Client: The surface my nanobody covers is a patch of a bacterial transaldolase, formed by two helical stretches and the loop residues that follow them.

The target sequence: MKLIQDLAKAGVKQNVTALMTLEQVRDVTHALAHGPSAYISVFAGRIADTGCDPLSIMRDALTIMQPYAQLELIWASPRELLNVIQADEIGCHIITVTNDILKKLETIGKDLMEFSLETVKMFRSDAIAAGFELVISEEEAFV

The starting nanobody: QVQLQESGGGLVQPGGSLRLSCAASGTTLSLNVVGWYRQAPGKERELVASIFADGWTDYAESVEGRFTISRDNVKNTLYLQMNSLKPEDTAMYYCRDFNTKSWGQGTQVTVSS

Folding the sequences together gives this model.
């Protein structure tokens, strides 16, 4: 914390990263409170990897940071397209996305019945490409 | 419904003191990030002081050493003790609960020479 505060006093714009706890967010916020613009990166995906709900933590992080308008929250290590929607809904400033998630942006709002059907067709195609023969009829693959 | 009501403003001479109060209902100030903003005519609202749930306090550089933020958890009331007041402290002062995103209606502080 002292290094972060010293750099902020020197006017260095920082991205303080790898945060996972609200205590860490609070301490970094205090260190950056009087400095120039800065980013706080919370590793929401790694939080989720422990079985904890990152959404509530990210929402509370925003509240902690709210008095200091020069500070912006980064949603780091997203795991799925839903995280982009969640970040937008809570007002998170920035989300980092992988190429895989970027490709999924085109599926926002896709009809779930249609998507289910496409998924079944994909399983059949994958089995055929791998050399497996399907023993069920096509008639049964549709409602 | 969250309600925040400021009081304690008034007219004071330079060097004087005032104590502002913000009574809250519908929220528990001791669990929240709360603070005081002020707005002078023609200017944007600016953060003056904040207090966090763990008791950490912060102040704008312009008021550091002169103003003290505190709260009474039993009365659910936020305070701003303002000492050594200057004409540039003249503004409408607002209470803010950052967790509920609520504002009070404000109380006027006027420091006139």
């Amino acid at each position: 914390m002292k290094l972060i505060q010293d750099l902020a006093k020197a006017g260095v714009k920082q991205n303080v990263t790898a945060l996972m706890t609200l205590e860490q967010v609070r301490d970094v916020t205090h260190a950056l409170a009087h400095g120039p613009s800065a980013y706080i990166s919370v590793f929401a995906g790694r939080i989720a990897d422990t079985g904890c709900d990152p959404l509530s933590i990210m929402r509370d992080a925003l509240t902690i940071m709210q008095p200091y308008a020069q500070l912006e929250l980064i949603w780091a290590s997203p795991r799925e397209l839903l995280n982009v929607i969640q970040a937008d809904e809570i007002g998170c400033h920035i989300i980092t996305v992988t190429n895989d998630i970027l490709k999924k942006l085109e599926t926002i709002g896709k009809d779930l019945m249609e998507f289910s059907l496409e998924t079944v067709k994909m399983f059949r195609s994958d089995a055929i490409a791998a050399g497996f023969e399907l023993v069920i009829s096509e008639e049964e693959a549709f409602v | 419904q969250v309600q925040l009501q400021e009081s304690g403003g008034g007219l004071v001479q330079p060097g004087g003191s005032l104590r502002l109060s913000c009574a809250a209902s519908g929220t528990t100030l001791s669990l929240n990030v709360v603070g005081w903003y002020r707005q002078a005519p023609g200017k944007e609202r600016e953060l003056v002081a904040s207090i966090f749930a763990d008791g950490w306090t912060d102040y704008a550089e312009s008021v550091e050493g002169r103003f003290t933020i505190s709260r009474d958890n039993v009365k659910n009331t936020l305070y701003l003790q303002m000492n050594s007041l200057k004409p540039e402290d003249t503004a409408m002062y607002y209470c803010r609960d950052f967790n509920t995103k609520s504002w009070g209606q404000g109380t006027q502080v006027t420091v006139s020479s």

How do they meet?

Consultant: Every structure and binding outcome here is a computational prediction, not an assay measurement. Numbering runs sequentially along each chain, without an antibody scheme. On the target, one stretch presents Arg26, His30 and His34, and the other Thr63, Ile64, Gln66, Pro67 and Tyr68. The binder's CDR2 faces the first stretch and Tyr68, while CDR1, CDR3 and framework Leu47 meet the second.

Client: Could T28I cost the binder some of its grip?

Consultant: No, the predicted grip stays about as before. Neither threonine nor isoleucine makes lasting contact from this CDR1 position. Elsewhere, binder Val33 picks up target Thr63, while binder Asp54 comes near the similarly charged target Asp27. The starting sequence remains the working design.

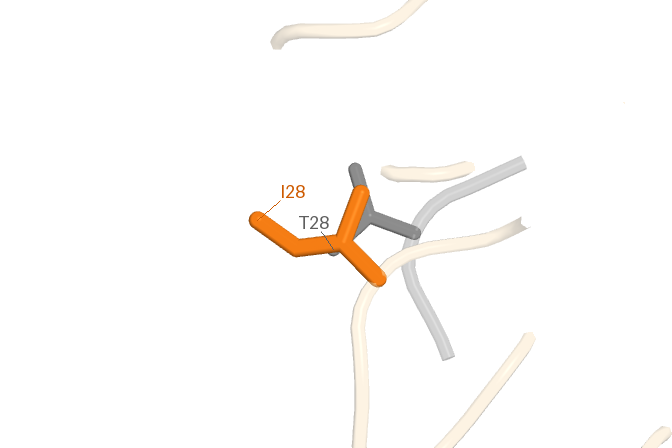
Close-up of T28I, with the old side chain gray and the new one orange; target residues, blue when shown, are too distant to appear. Only one of the repeated predictions is pictured each time, with dashes for its possible hydrogen bonds; the text follows the consensus of the predictions, so the two can differ.

Client: Tighter or looser binding after Y59V?

Consultant: Tighter, by prediction, so Y59V enters the working design. Tyrosine and valine at this CDR2 position both only graze target His34, so the contacts don't explain the gain.

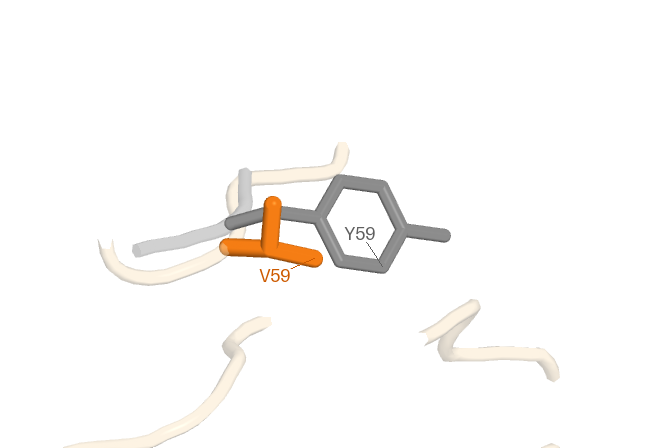
Close-up of Y59V, with no target residue near enough to draw.

Client: Should D54E+W56D be considered a downgrade from the working design?

Consultant: Yes, a large predicted downgrade. In CDR2, Asp54 only brushes target Arg26 and His30, whereas binder Trp56 rests against target His30 and Tyr68. The variant cannot be placed reliably on the target. Trading a broad aromatic ring for a small charged group is a plausible cause, but this pair doesn't separate the two mutations.

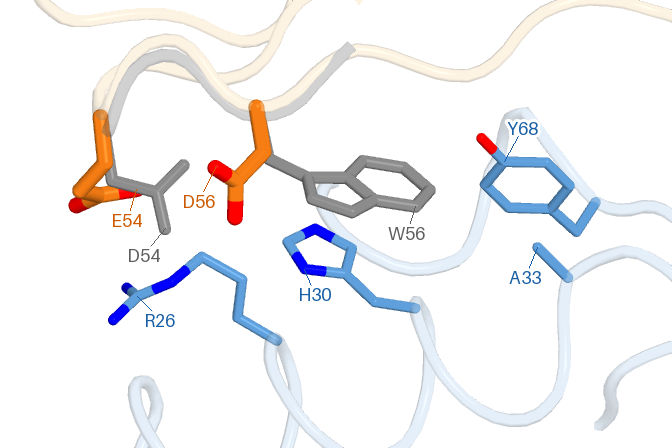
D54E+W56D laid onto the earlier design's pose, with target Arg26, His30, Ala33 and Tyr68.

Client: Is binding worse or better with D58Y?

Consultant: Far worse, as modelled. The binder's Asp58, in CDR2, lies against target His34 and Tyr68 and hydrogen-bonds to both. With tyrosine, no trustworthy binding arrangement emerges. The bulky ring probably cannot reproduce the bonds of a short carboxylate.

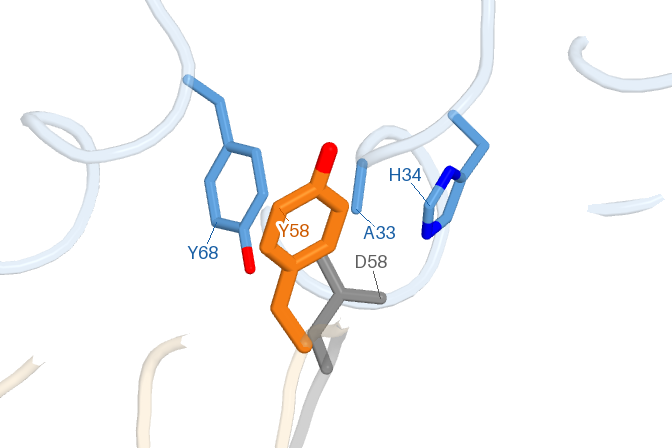
D58Y superimposed on the earlier design's pose, beside target Ala33, His34 and Tyr68.

Client: Does V33I compromise binding relative to the working design?

Consultant: No, it's a predicted improvement, and it is carried forward alongside Y59V. Valine at this CDR1 position touches target Pro67, while isoleucine settles against target Thr63 and Ile64. The extra carbon seems to let a still hydrophobic, branched side chain fit against the helix.

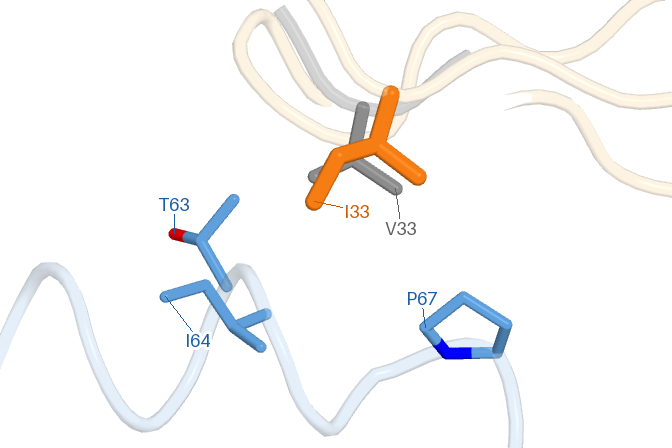
Close-up of V33I with target Thr63, Ile64 and Pro67.

Client: Does A53D give better affinity than the working design has?

Consultant: No, expected affinity is about equal, so alanine stays. It has no stable target contact from its place in CDR2, whereas aspartate forms a salt bridge with target Arg26. Meanwhile, binder Phe52 loses target Arg26 and gains Pro67. These changes may cancel, or the salt bridge may be worth little in competition with water.

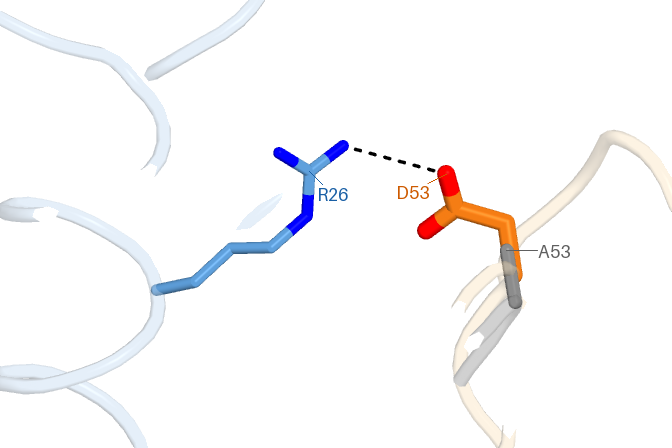
Close-up of A53D with target Arg26.

Client: Could D58L loosen the binder's hold?

Consultant: Yes, the computed hold loosens greatly. Binder Asp58 hydrogen-bonds to target His34 and Tyr68, and the leucine variant has no dependable placement. Leucine branches much as aspartate does, but its side chain cannot make those bonds. Together with D58Y, this suggests a need for compact, polar chemistry here.

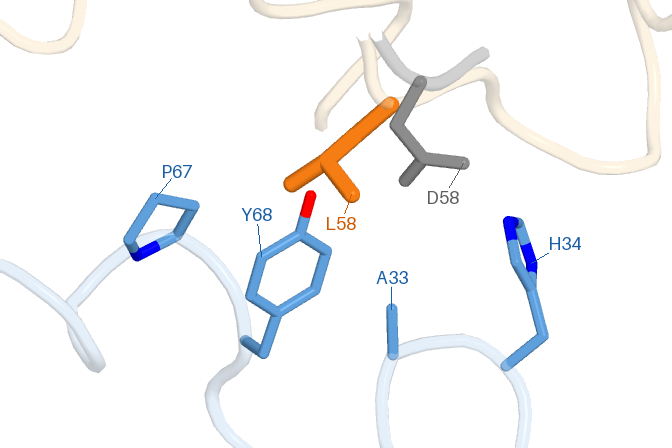
D58L laid onto the earlier design's pose, with target Ala33, His34, Pro67 and Tyr68.

Client: Is binding tighter or looser after W56F?

Consultant: Much looser, in the prediction. Tryptophan spans target His30 and Tyr68, but phenylalanine reaches only His30. Binder Phe52 also loses target Arg26, and binder Asn99 loses target Thr63. An aromatic ring alone is apparently not enough; tryptophan's breadth seems to matter.

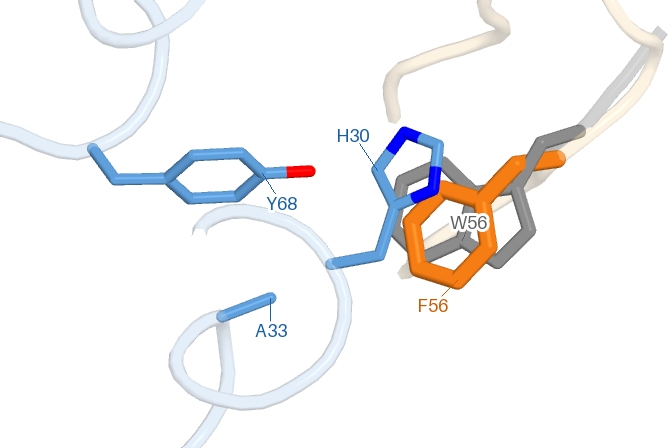
Close-up of W56F with target His30, Ala33 and Tyr68.

Client: Would W56Y count as a step down from the working design?

Consultant: Yes, a predicted step down. Tyrosine likewise keeps target His30 and misses Tyr68. Binder Arg96 gains a hydrogen bond to target Gln66, but binder Leu47 and Phe52 lose target Tyr68 and Arg26, respectively. The setback is milder than with phenylalanine, yet a single ring again seems too small.

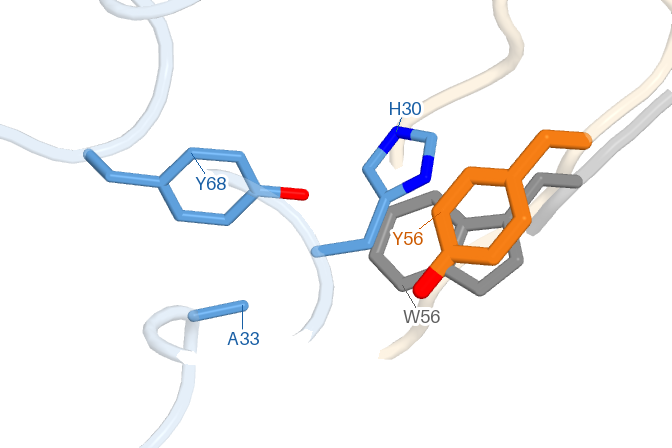
Close-up of W56Y with target His30, Ala33 and Tyr68.

Client: Does binding get worse or better with F98Y?

Consultant: Worse, as computed. Both rings at this CDR3 position lie against target Gln66 and Pro67, so the contacts leave the loss unexplained. Possibly the added hydroxyl is poorly accommodated.

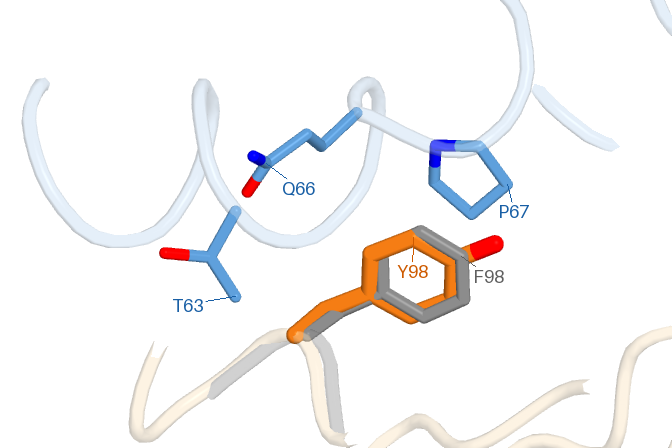
Close-up of F98Y with target Thr63, Gln66 and Pro67.

Client: Does W56V compromise binding?

Consultant: Yes, it is predicted to compromise it severely. Where tryptophan covers target His30 and Tyr68, valine leaves the binder without a credible docked position. Valine is hydrophobic but presumably much too short to bridge those rings.

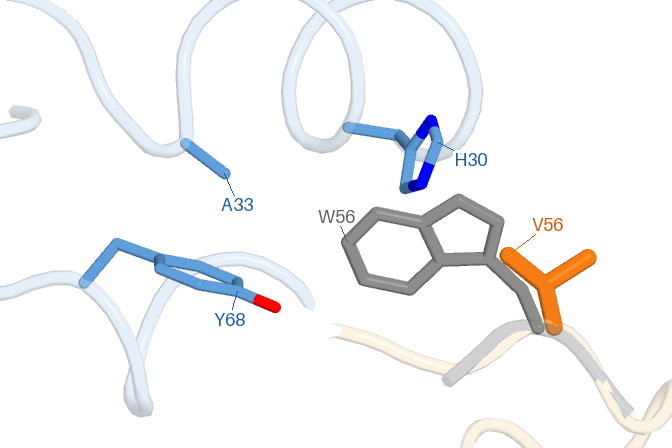
W56V superimposed on the earlier design's pose, with target His30, Ala33 and Tyr68.

Client: Does W56F+F98Y offer better affinity than the working design?

Consultant: No, far poorer predicted affinity. Binder Tyr98 retains target Gln66 and Pro67, but binder Phe56 keeps only target His30, losing Tyr68. Binder Asp58 also loses its hydrogen bond to that tyrosine, and binder Phe52 trades target Arg26 for Pro67. Each mutation is unfavorable alone, and neither rescues the other.

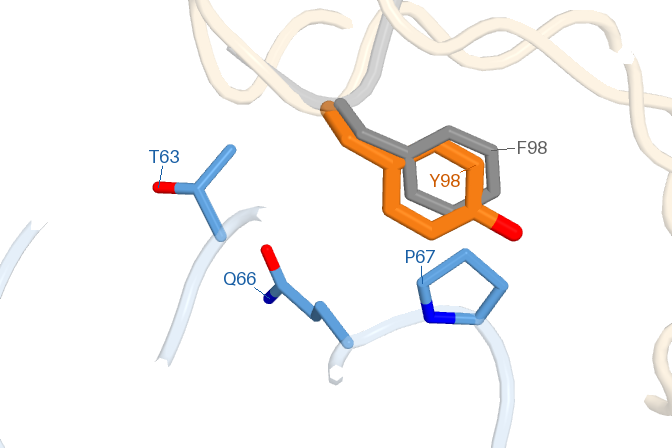
Close-up of F98Y in the double variant, with target Thr63, Gln66 and Pro67.

Client: Might F52E cost the binder some grip?

Consultant: No, the modelled grip is much the same, and the working design is unchanged. In CDR2, phenylalanine leans on target Arg26, His30 and Tyr68. Glutamate instead makes a salt bridge with Arg26 and both touches and hydrogen-bonds to His30. Binder Arg96 and Phe98 gain hydrogen bonds to target Gln66, the latter a backbone bond, while binder Leu47 and Ser50 lose target Tyr68. The new polar contacts appear to offset the losses.

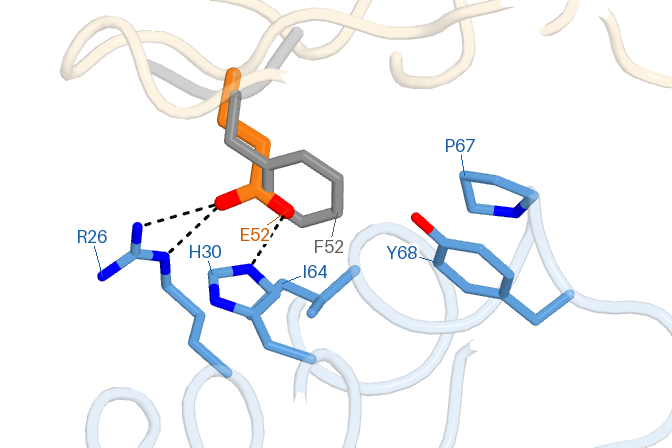
Close-up of F52E with target Arg26, His30, Ile64, Pro67 and Tyr68.

Client: Tighter or looser with D54E alone?

Consultant: Neither, really, by prediction, so aspartate stays. In the current working design, Asp54 forms a salt bridge with target Arg26, whereas glutamate simply rests against it. That bridge therefore seems dispensable, and W56D becomes the likelier cause of the loss with D54E+W56D.

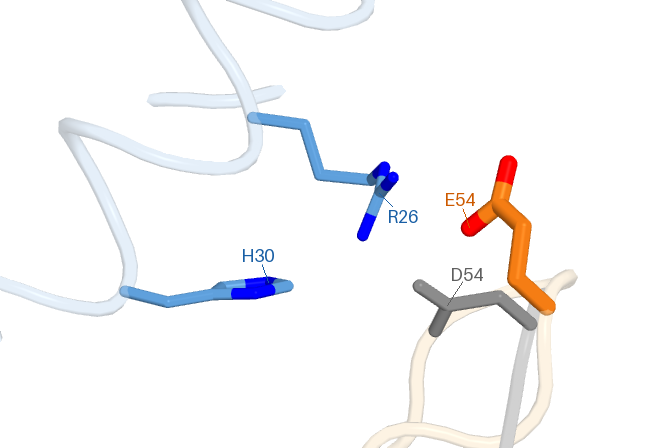
Close-up of D54E with target Arg26 and His30.

Client: Should I regard F98L as a downgrade?

Consultant: Yes, the predictions make it a steep one. Leucine touches target Gln66 and Pro67 just as phenylalanine does, though binder Leu47 loses target Tyr68. The contacts hardly account for so large a drop. With tyrosine also unfavorable, I infer a preference for a flat, nonpolar ring.

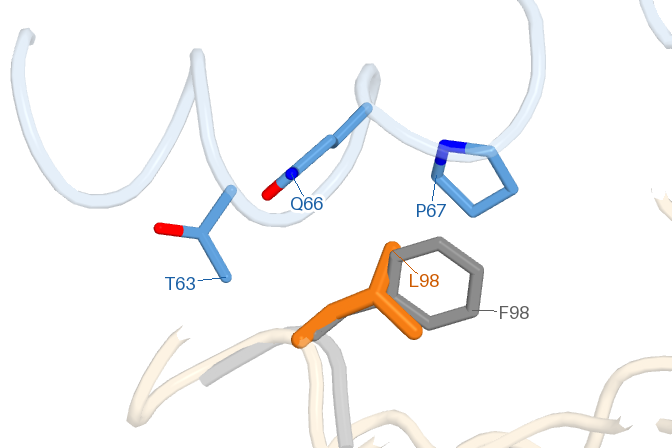
Close-up of F98L with target Thr63, Gln66 and Pro67.

Client: Is binding worse or better with V34L+F52Y?

Consultant: Better, as predicted, and both mutations join the working design. Binder position 34, in CDR1, has no consistent target contact before or after. Binder Tyr52 keeps phenylalanine's contacts with target Arg26, His30 and Tyr68, and adds packing against target Ile64 and a hydrogen bond to its backbone. Keeping the ring while adding a hydroxyl is an appealing explanation, but neither mutation appears alone, so the credit belongs to the pair.

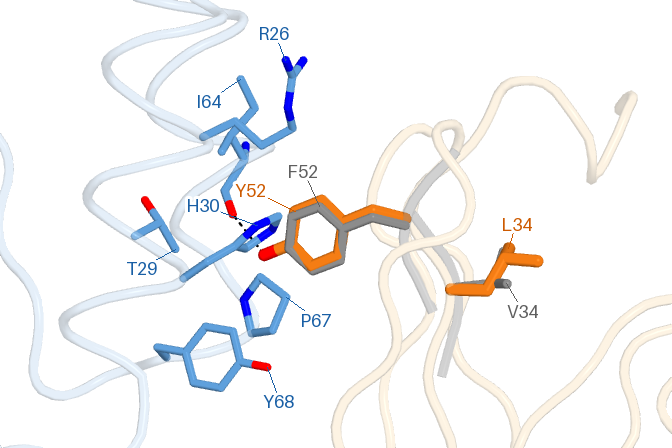
Close-up of V34L+F52Y with target Arg26, Thr29, His30, Ile64, Pro67 and Tyr68.

Client: Does K101I impair binding relative to this working design?

Consultant: Yes, computed binding suffers badly. The CDR3 lysine only skims target Gln66, and isoleucine makes no sustained contact, which doesn't explain such a loss. An effect on the loop's shape is possible, but that is conjecture.

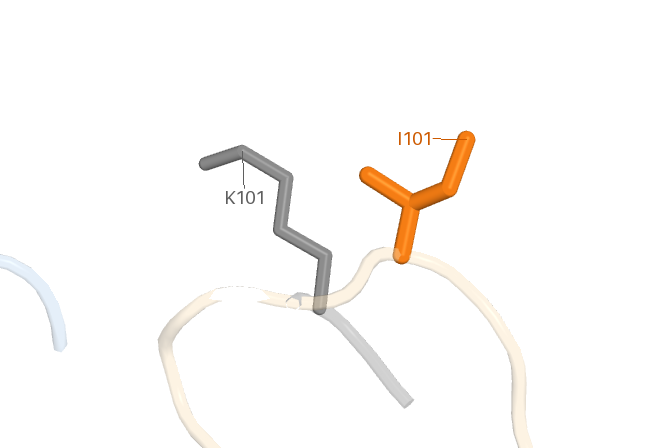
K101I with the old binder laid onto the new pose, and no target residue close enough to draw.

Client: Does I33P+S50N bring better affinity?

Consultant: No, expected affinity is far poorer. In CDR1, proline keeps target Thr63 but gives up Ile64. In CDR2, asparagine preserves serine's hydrogen bond to target Tyr68 and adds contact with Pro67. However, binder Leu47, Tyr52 and Trp56 all lose their packing against target Tyr68. Proline may distort the backbone, or the larger asparagine may crowd that tyrosine; this variant cannot tell us which.

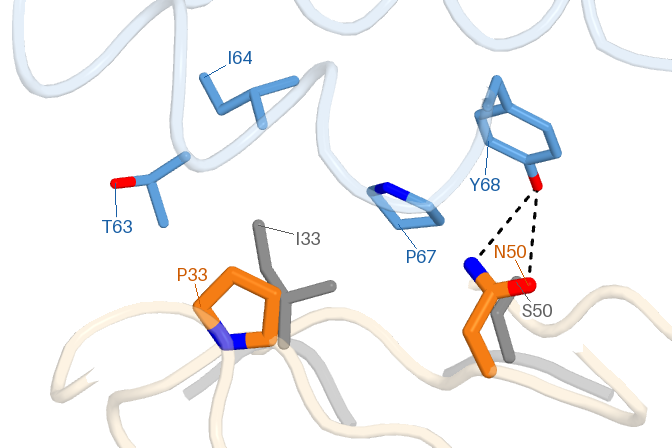
Close-up of I33P+S50N with target Thr63, Ile64, Pro67 and Tyr68.

Client: Which design comes out best overall?

Consultant: The one carrying V33I+V34L+F52Y+Y59V. It is predicted to bind far better than the starting nanobody, and its interface is modelled with confidence.

Its sequence: QVQLQESGGGLVQPGGSLRLSCAASGTTLSLNILGWYRQAPGKERELVASIYADGWTDVAESVEGRFTISRDNVKNTLYLQMNSLKPEDTAMYYCRDFNTKSWGQGTQVTVSS

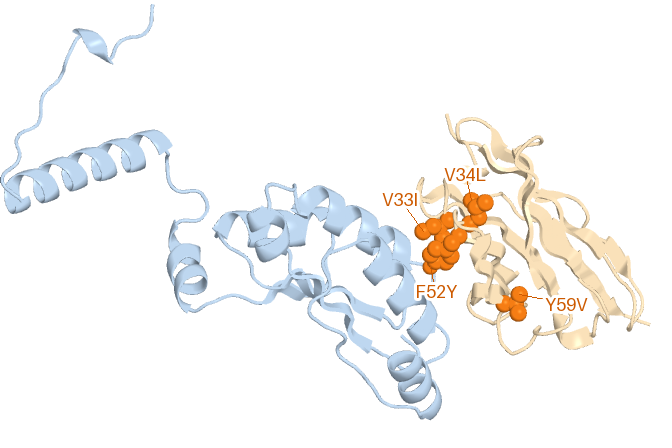
The whole final complex, with the target pale blue, the binder pale orange and the side chains that differ from the start as orange spheres.

Client: So what does this target want from a binder?

Consultant: The predictions favor a binder that surrounds target Tyr68, with binder Leu47, Tyr52 and Trp56 packing against it and binder Ser50 and Asp58 supplying hydrogen bonds. On the binder, the clearest preferences are a broad tryptophan at 56 to span target His30 and Tyr68, a compact aspartate at 58 to bond with target His34 and Tyr68, and phenylalanine at 98 against target Gln66 and Pro67.

They also favor isoleucine at binder position 33, reaching target Thr63 and Ile64, and binder Tyr52 together with Leu34. Binder Val59 and Lys101 are worth keeping despite making little direct contact. Extra salt bridges to target Arg26 bring no clear predicted gain. The changes to avoid, by these predictions, are smaller side chains at binder position 56, leucine or tyrosine at 58 or 98, isoleucine at 101, and proline at 33 combined with asparagine at 50.